# A nanobody against a nuclear transport factor 2 family protein

The surface covered by this nanobody combines a polar helical face, hydrophobic strand residues and the loops around them. It belongs to a nuclear transport factor 2 family protein from Brevundimonas. All structures and outcomes here are computed predictions, untested by any assay.

Target sequence: MIAAALISALTVCEPGAVARTAAEAVDAFMAAYNARDLAAAEAVISPGARIGLGAGLQMTGADLIGNYRTHIFLTEPAYVMRPLQQLAVGDTVAQTEAFTGGPQGTFTGLTVYRVKDGCIVEMSVNT

Starting nanobody: DVQLQASGGGSVQAGGSLRLSCVASQNNIVFIHAGWYRQVPGSQRERVALIWLNRPSAAGSVEGRFTISRDNAKNSIYLQMNNLKPEDSAVYYCRATGSGDYWGQGTQVTVSS

The two are predicted to dock like this:
């Protein structure tokens, strides 16, 4: 075995690599976030995903993963996203979520996800 | 290579107001999770205000008096401080995260009785 030759290049969500429904992809994202599992989050969020966090704040999936890596997963361990209600039609998932654990208290948001071949490619968080 | 420049500190009498500003040198994605912290000599830095998911909050000790806001067009966050008290005297630091974690250099606030 060549120990130095094994390089994992598959932490990125590639459409079609994991067979799952749009709802299952969103459920995997919820689980990854709440477990602080960066590799699992990278495996469900496309790096080119279009992420809207409201008030004109736009970023890529790679930017969001970077924020998890450098901040949220490290310094905000009490933050929780709890799914409430979920509606899925084709590649679109609309989900209400309770955000808890932060100094803002508990509040509810509506997130609309678009999933393509098992990867989140759009996310619009409305609080 | 992102830099945060904090400003707006100064001296004010108790009951007065100040508005702190923090501008980022590059793009507005740095303010994804942003806050204001303060530190008095001999104490640890405390978070006094935060904005996340477009939701502002303030620590209980300053609730109703301090308000954080964000202006993406100006690549800035602000701290409006009203009804200032001598115990609010501190160095105030902005902190912002986007894909990285950045701190401003601090701005001194001094409140005299």
């Amino acid at each position: 075995m060549i120990a130095a030759a094994l390089i994992s290049a598959l932490t990125v969500c590639e459409p079609g690599a994991v067979a799952r429904t749009a709802a299952e992809a969103v459920d995997a994202f919820m689980a990854a976030y709440n477990a602080r599992d960066l590799a699992a989050a990278e495996a469900v969020i496309s790096p080119g995903a279009r992420i809207g966090l409201g008030a004109g704040l736009q970023m890529t999936g790679a930017d969001l993963i970077g924020n998890y890596r450098t901040h949220i997963f490290l310094t905000e361990p009490a933050y929780v996203m709890r799914p409430l209600q979920q509606l899925a039609v084709g590649d679109t998932v609309a989900q209400t979520e309770a955000f808890t654990g932060g100094p803002q208290g508990t509040f509810t948001g509506l997130t609309v996800y678009r999933v393509k071949d098992g990867c989140i490619v759009e996310m619009s968080v409305n609080t | 290579d992102v830099q945060l420049q904090a400003s707006g500190g100064g001296s004010v009498q108790a009951g007065g107001s100040l508005r702190l500003s923090c501008v980022a040198s590059q793009n507005n994605i740095v303010f994804i999770h942003a806050g204001w912290y303060r530190q008095v000599p001999g104490s640890q830095r405390e978070r006094v205000a935060l904005i996340w998911l477009n939701r502002p909050s303030a620590a209980g000790s300053v609730e109703g008096r301090f308000t954080i806001s964000r202006d993406n067009a100006k690549n800035s966050i602000y701290l409006q401080m009203n009804n200032l008290k001598p115990e609010d005297s501190a160095v105030y630091y902005c902190r912002a995260t986007g894909s990285g974690d950045y701190w401003g250099q601090g701005t001194q606030v001094t409140v005299s009785s």

Numbering runs sequentially along each chain, without an antibody scheme. At the outset, the binder's CDR1 meets target L53, M59 and H71, its CDR2 reaches Y79, F99, Q104 and F107, and its CDR3 lies against N67 and H71. Each step makes replacements in the parent, the best design so far, and is judged against it.

## CDR1 and CDR2 along the strands

Step 1 is R55P, and of the two designs, the parent is predicted to be the better binder. The CDR2 arginine packs on target F107 and makes a backbone hydrogen bond to Q104. Proline keeps the bond but loses the packing, and added contacts from binder W52 and L53 do not compensate. Arginine's long chain probably suits the aromatic ring better.

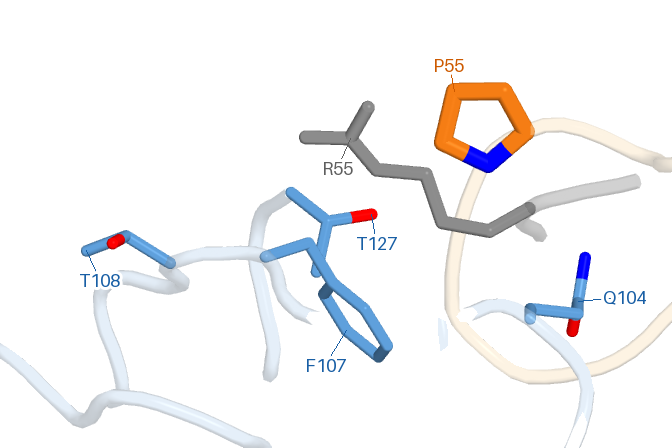
R55P near target Q104 and F107, with the old side chain gray, the new one orange and target residues blue. Only one of the repeated predictions is pictured each time, with dashes for its possible hydrogen bonds; a bond that most other predictions lack is treated as absent in the text.

Step 2 assesses I32F+H33T+P56F, which falls far short of the parent in predicted binding. In the parent's CDR1, I32 packs on target L53 and M59, while H33 hydrogen-bonds to H71 and Y79. P56, in CDR2, only grazes Q104. The variant cannot be placed reliably on the target, and no single replacement can be blamed.

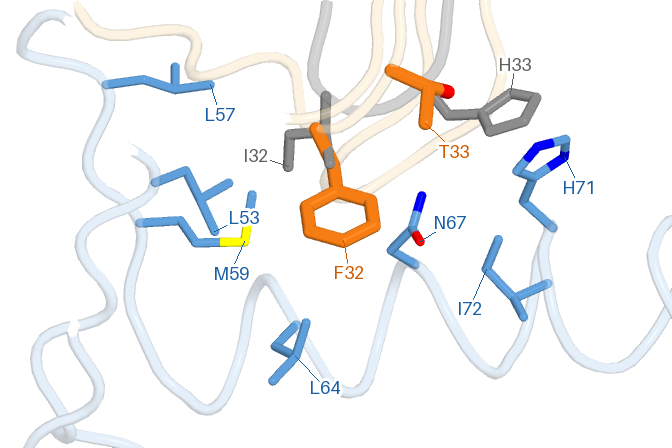
I32F and H33T near target L53, M59, H71 and I72.

Step 3 sets L53F+R55L against the parent: far weaker predicted binding. Binder L53 normally rests on target F99 and F107, with R55 also on F107. The model finds no dependable arrangement for the variant. A bulkier ring at 53 or a shorter chain at 55 could each disturb this aromatic patch.

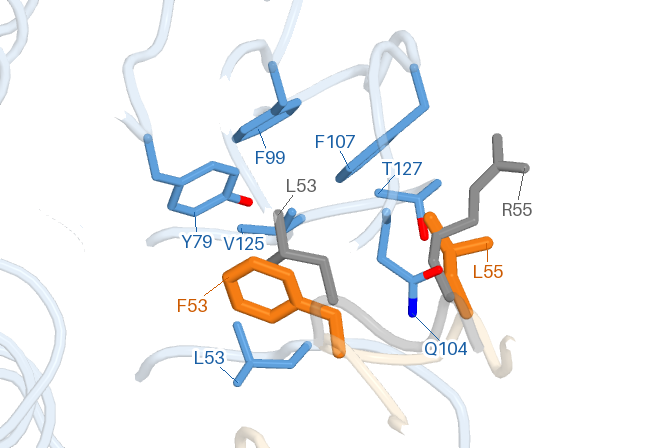
L53F and R55L near target F99, Q104 and F107.

In step 4, modeling suggests that F31L+R55Y greatly loosens binding. Binder F31, in CDR1, only brushes target L57, whereas R55 engages Q104 and F107. The variant's position is too uncertain to show what either new side chain does.

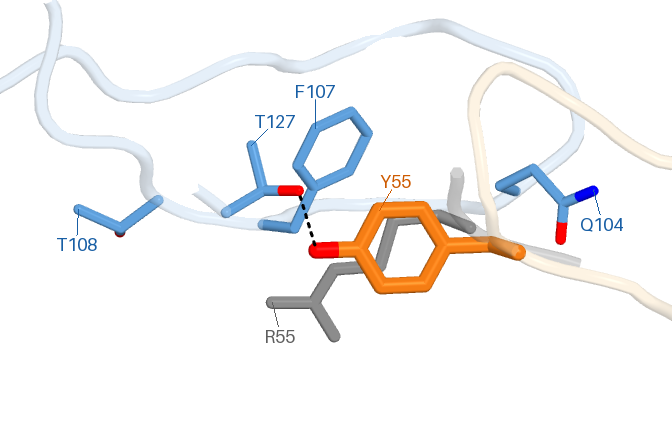
R55Y near target Q104, F107 and T127.

Step 5 is F31L alone, and neither design is predicted to be the better binder, so the parent stays. Leucine, like phenylalanine, makes only glancing contact with target L57. This points to R55Y as the likely cause of the loss in step 4.

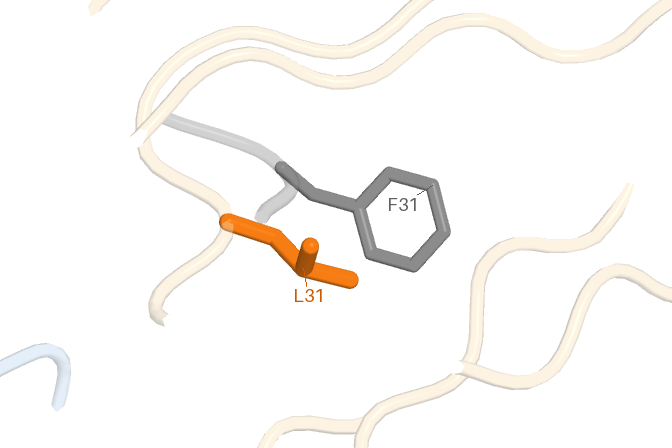
F31L, with no target residue close enough to be drawn.

## CDR3 and the helical face

Step 6 assesses S99G, which is predicted to perform like the parent and is not kept. The CDR3 serine skims target D63, G66, N67 and T70, and glycine still skims G66 and T70, so the side chain seems to contribute little here. The salt bridge from framework R47 to target E76 disappears while binder W52 gains packing, with no net effect.

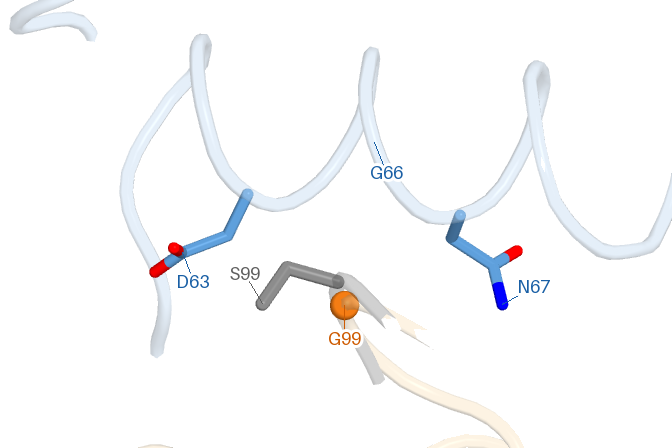
S99G near target D63, G66 and N67.

Step 7 compares S57T+R95L+G98T with the parent: weaker predicted binding. In the parent, S57 of CDR2 packs on target Q104. In CDR3, R95 lightly touches H71 and T75, and the G98 backbone hydrogen-bonds to N67. The variant has no trustworthy modeled position, leaving the cause unresolved.

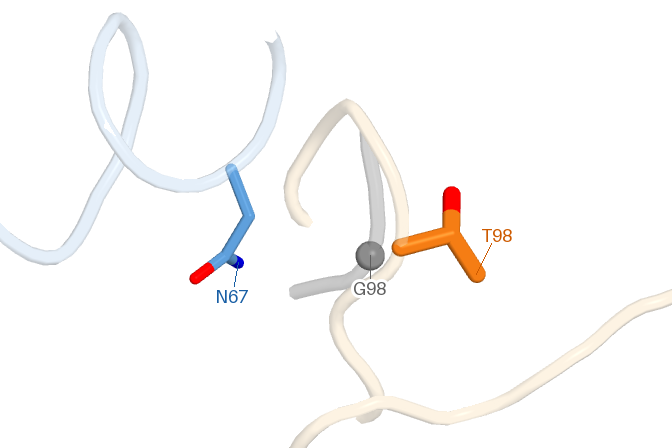
G98T near target N67.

In step 8, the modeled complex suggests that I32L+G98S tightens binding, and this variant becomes the parent. L32 keeps isoleucine's packing on target L53 and M59 and also reaches N67. S98 retains its backbone hydrogen bond to N67 and adds a backbone-to-backbone one. Elsewhere, the binder's R55 side chain bonds to Q104, and the R47 salt bridge is lost. Both replacements increase contact with N67, a plausible source of the gain, but their shares cannot be separated.

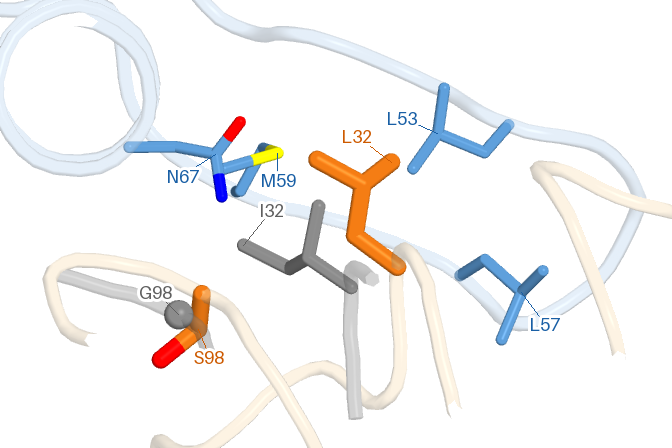
I32L and G98S near target L53, M59 and N67.

Step 9 is T97V, and of the pair, the parent is the better predicted binder. Valine has nearly the shape of this CDR3 threonine and still packs on target H71, but it has no hydroxyl to hydrogen-bond to N67. The binder's R55 side chain also loses its bond to Q104. Because the shapes match so closely, the hydroxyl is probably what matters.

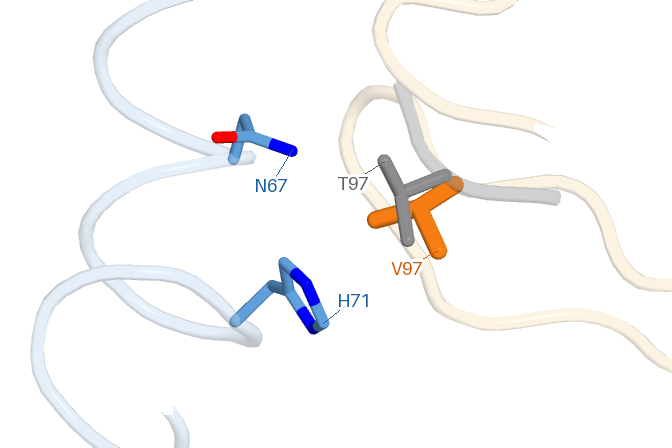
T97V near target N67 and H71.

## CDR2 and the surface around Y79

Step 10 assesses N54G, which is predicted to outperform the parent and is carried forward. The CDR2 asparagine hydrogen-bonds to the backbone of target L53, whereas glycine makes no lasting contact. The gains lie elsewhere: binder V30 packs on Q58, and R47 regains its salt bridge to E76 and packs on P103. Glycine's backbone freedom may let the binder settle more comfortably.

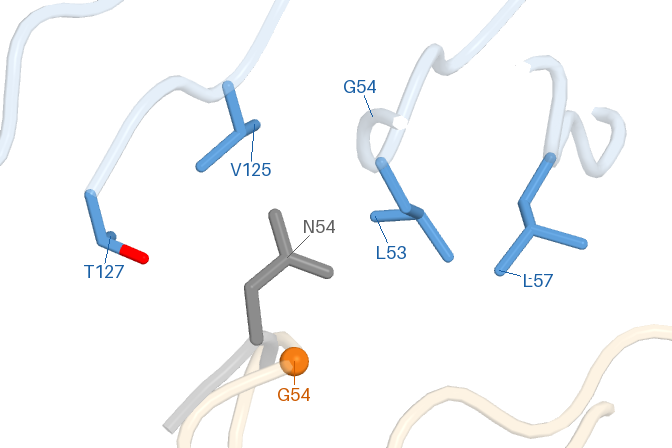
N54G near target L53, L57, V125 and T127.

Step 11 sets H33Y+W52H+A58Y against the parent: stronger predicted binding, and all three are kept. Binder W52 spreads across target H71, I72, E76, Y79, P103, Q104 and F107, while the smaller histidine keeps only the packing and hydrogen bond with Y79. At position 33, tyrosine retains histidine's packing on H71 and I72 and extends to Y79 and P103. Position 58 has no steady contact either way. Binder L53 gains packing on target L53 and V125, although L32 leaves M59. The larger ring at 33 may use room freed at 52, but no replacement is tested alone.

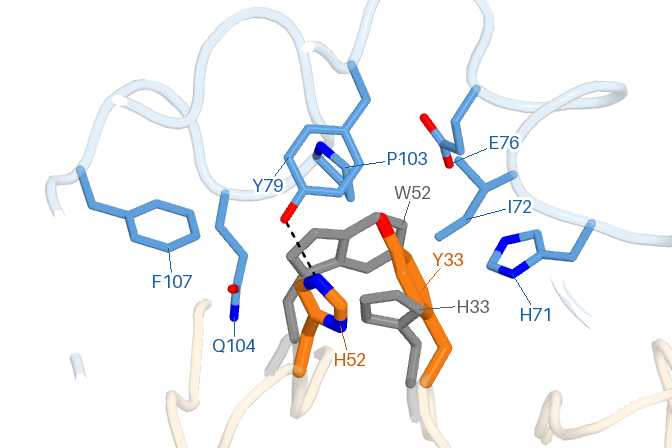
W52H and H33Y near target H71, I72, Y79 and P103.

## CDR3 beside D63 and N67

In step 12, modeling suggests that S98Y+G100R sharply loosens binding. Tyrosine packs on target M59 and D63 and hydrogen-bonds to D63, but gives up serine's backbone-to-backbone bond with N67. Position 100 only grazes T70 before and after. Binder L53, R55 and S57 all lose contacts, so the added bulk in CDR3 may shift CDR2 out of place.

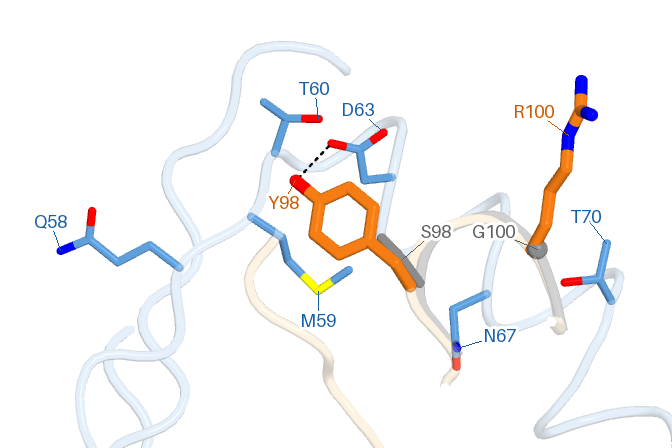
S98Y and G100R near target M59, D63, N67 and T70.

Step 13 is I51P+T97A, and the parent is by far the better predicted binder. Its T97 now hydrogen-bonds to both target N67 and H71, while I51 in CDR2 hardly reaches Q104. No reliable complex emerges for the variant. Alanine, like valine earlier, lacks the hydroxyl, but proline could also distort the start of CDR2.

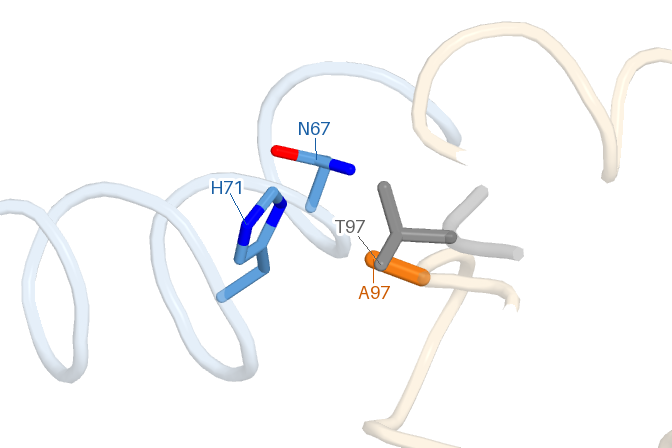
T97A near target N67 and H71, with the variant laid onto the earlier design's pose.

Step 14 assesses S99L, which is predicted to underperform the parent by a wide margin. By now, serine packs on target D63 and G66 and makes a backbone hydrogen bond to T70. Leucine only skims this helix, and binder T97 loses its bond to H71, although V30 and L32 gain packing on M59. Since glycine was tolerated in an earlier parent, the difficulty is probably leucine's bulk.

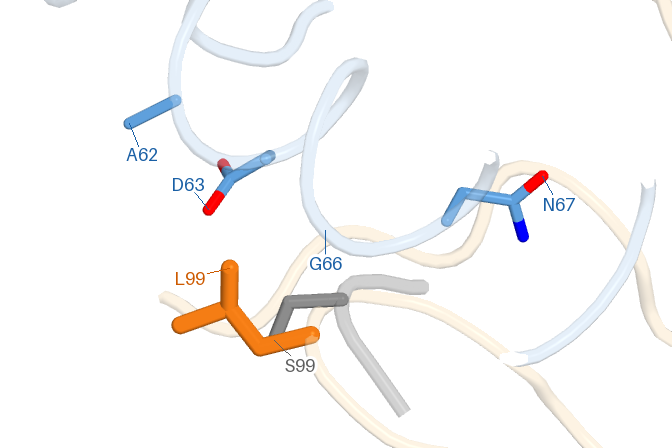
S99L near target A62, D63, G66 and N67.

## The strands and the Q104 loop

Step 15 compares L32Q+P56Y with the parent: much weaker predicted binding. Binder L32 packs on target L53 and N67, and P56 sits at the fringe of Q104. The variant's placement is uncertain. A polar amide may suit the hydrophobic target L53 poorly, but exchanging proline for an aromatic residue, as in step 2, could also be responsible.

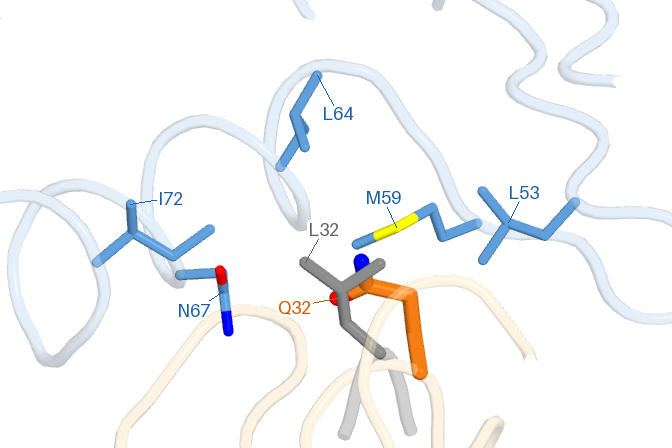
L32Q near target L53, M59 and N67.

In step 16, the model suggests that L53M+S98I+S99F greatly loosens binding. The parent's L53 nestles among target L53, F99, F107, V125 and T127, while S98 and S99 make backbone bonds to N67 and T70. With no credible arrangement for the variant, the causes stay entangled, although larger residues at 98 and 99 echo earlier losses.

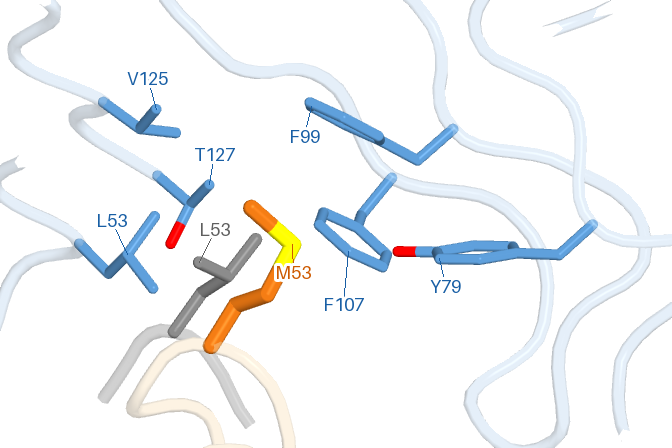
L53M near target L53, F99, F107 and V125.

Step 17 is A34V+S57G, and of the two designs, the variant is the better predicted binder and is kept. Position 34, in CDR1, has no steady target contact before or after. Glycine gives up serine's packing and hydrogen bond with target Q104, but the binder's H52 backbone now bonds to Q104, while R55 packs on it and bonds to the T127 backbone. H52 loses its bond to Y79, and Y33 loses packing on I72 and P103. CDR2 may be settling differently, but the contacts do not show which replacement helps.

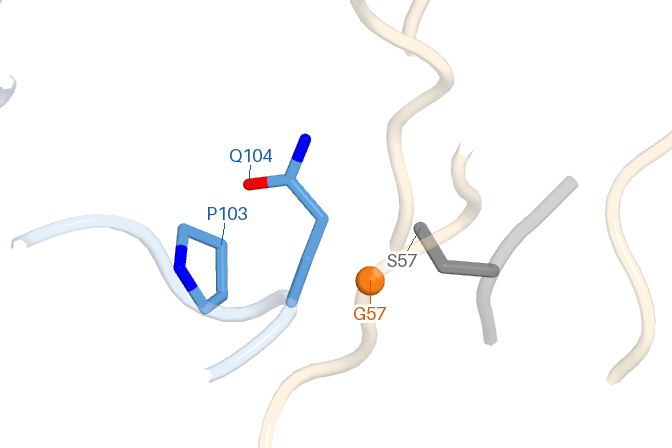
S57G near target P103 and Q104.

## The whole interface

The best design carries I32L+H33Y+A34V+W52H+N54G+S57G+A58Y+G98S. It is predicted to bind far better than the starting nanobody, with a confidently modeled interface.

Final nanobody: DVQLQASGGGSVQAGGSLRLSCVASQNNIVFLYVGWYRQVPGSQRERVALIHLGRPGYAGSVEGRFTISRDNAKNSIYLQMNNLKPEDSAVYYCRATSSGDYWGQGTQVTVSS

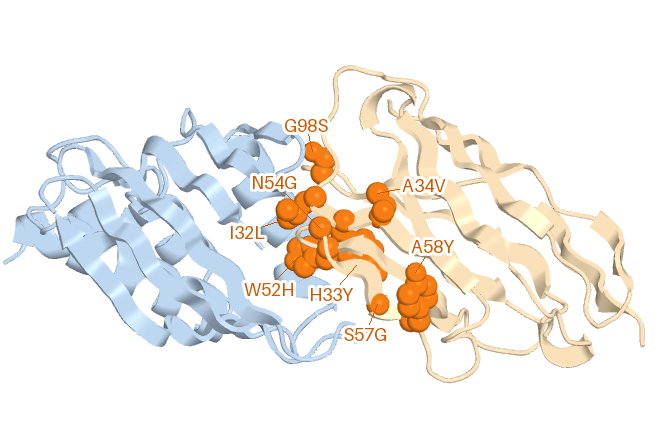
The final complex, with the target pale blue, the binder pale orange and side chains that differ from the start as orange spheres.

On the target's helical face, the predictions favor threonine at binder position 97, bonding to N67 and H71, and small residues at 98 and 99 that let the backbone approach the helix. Against the strands, they favor leucine at 32 on target L53, leucine at 53 on F99 and F107, and arginine at 55 along Q104 and F107. Between these regions, the favored design has tyrosine at 33 on H71, histidine at 52 on Y79, and R47 paired with E76. Glycine is favored at 54 and is compatible with the best result at 57.

The predictions argue against replacing R55, removing the hydroxyl at 97, or adding bulk at 99. Large residues at 98, aromatic residues at 56 and substitutes for binder L53 are also suspect, although each is tested only alongside other replacements.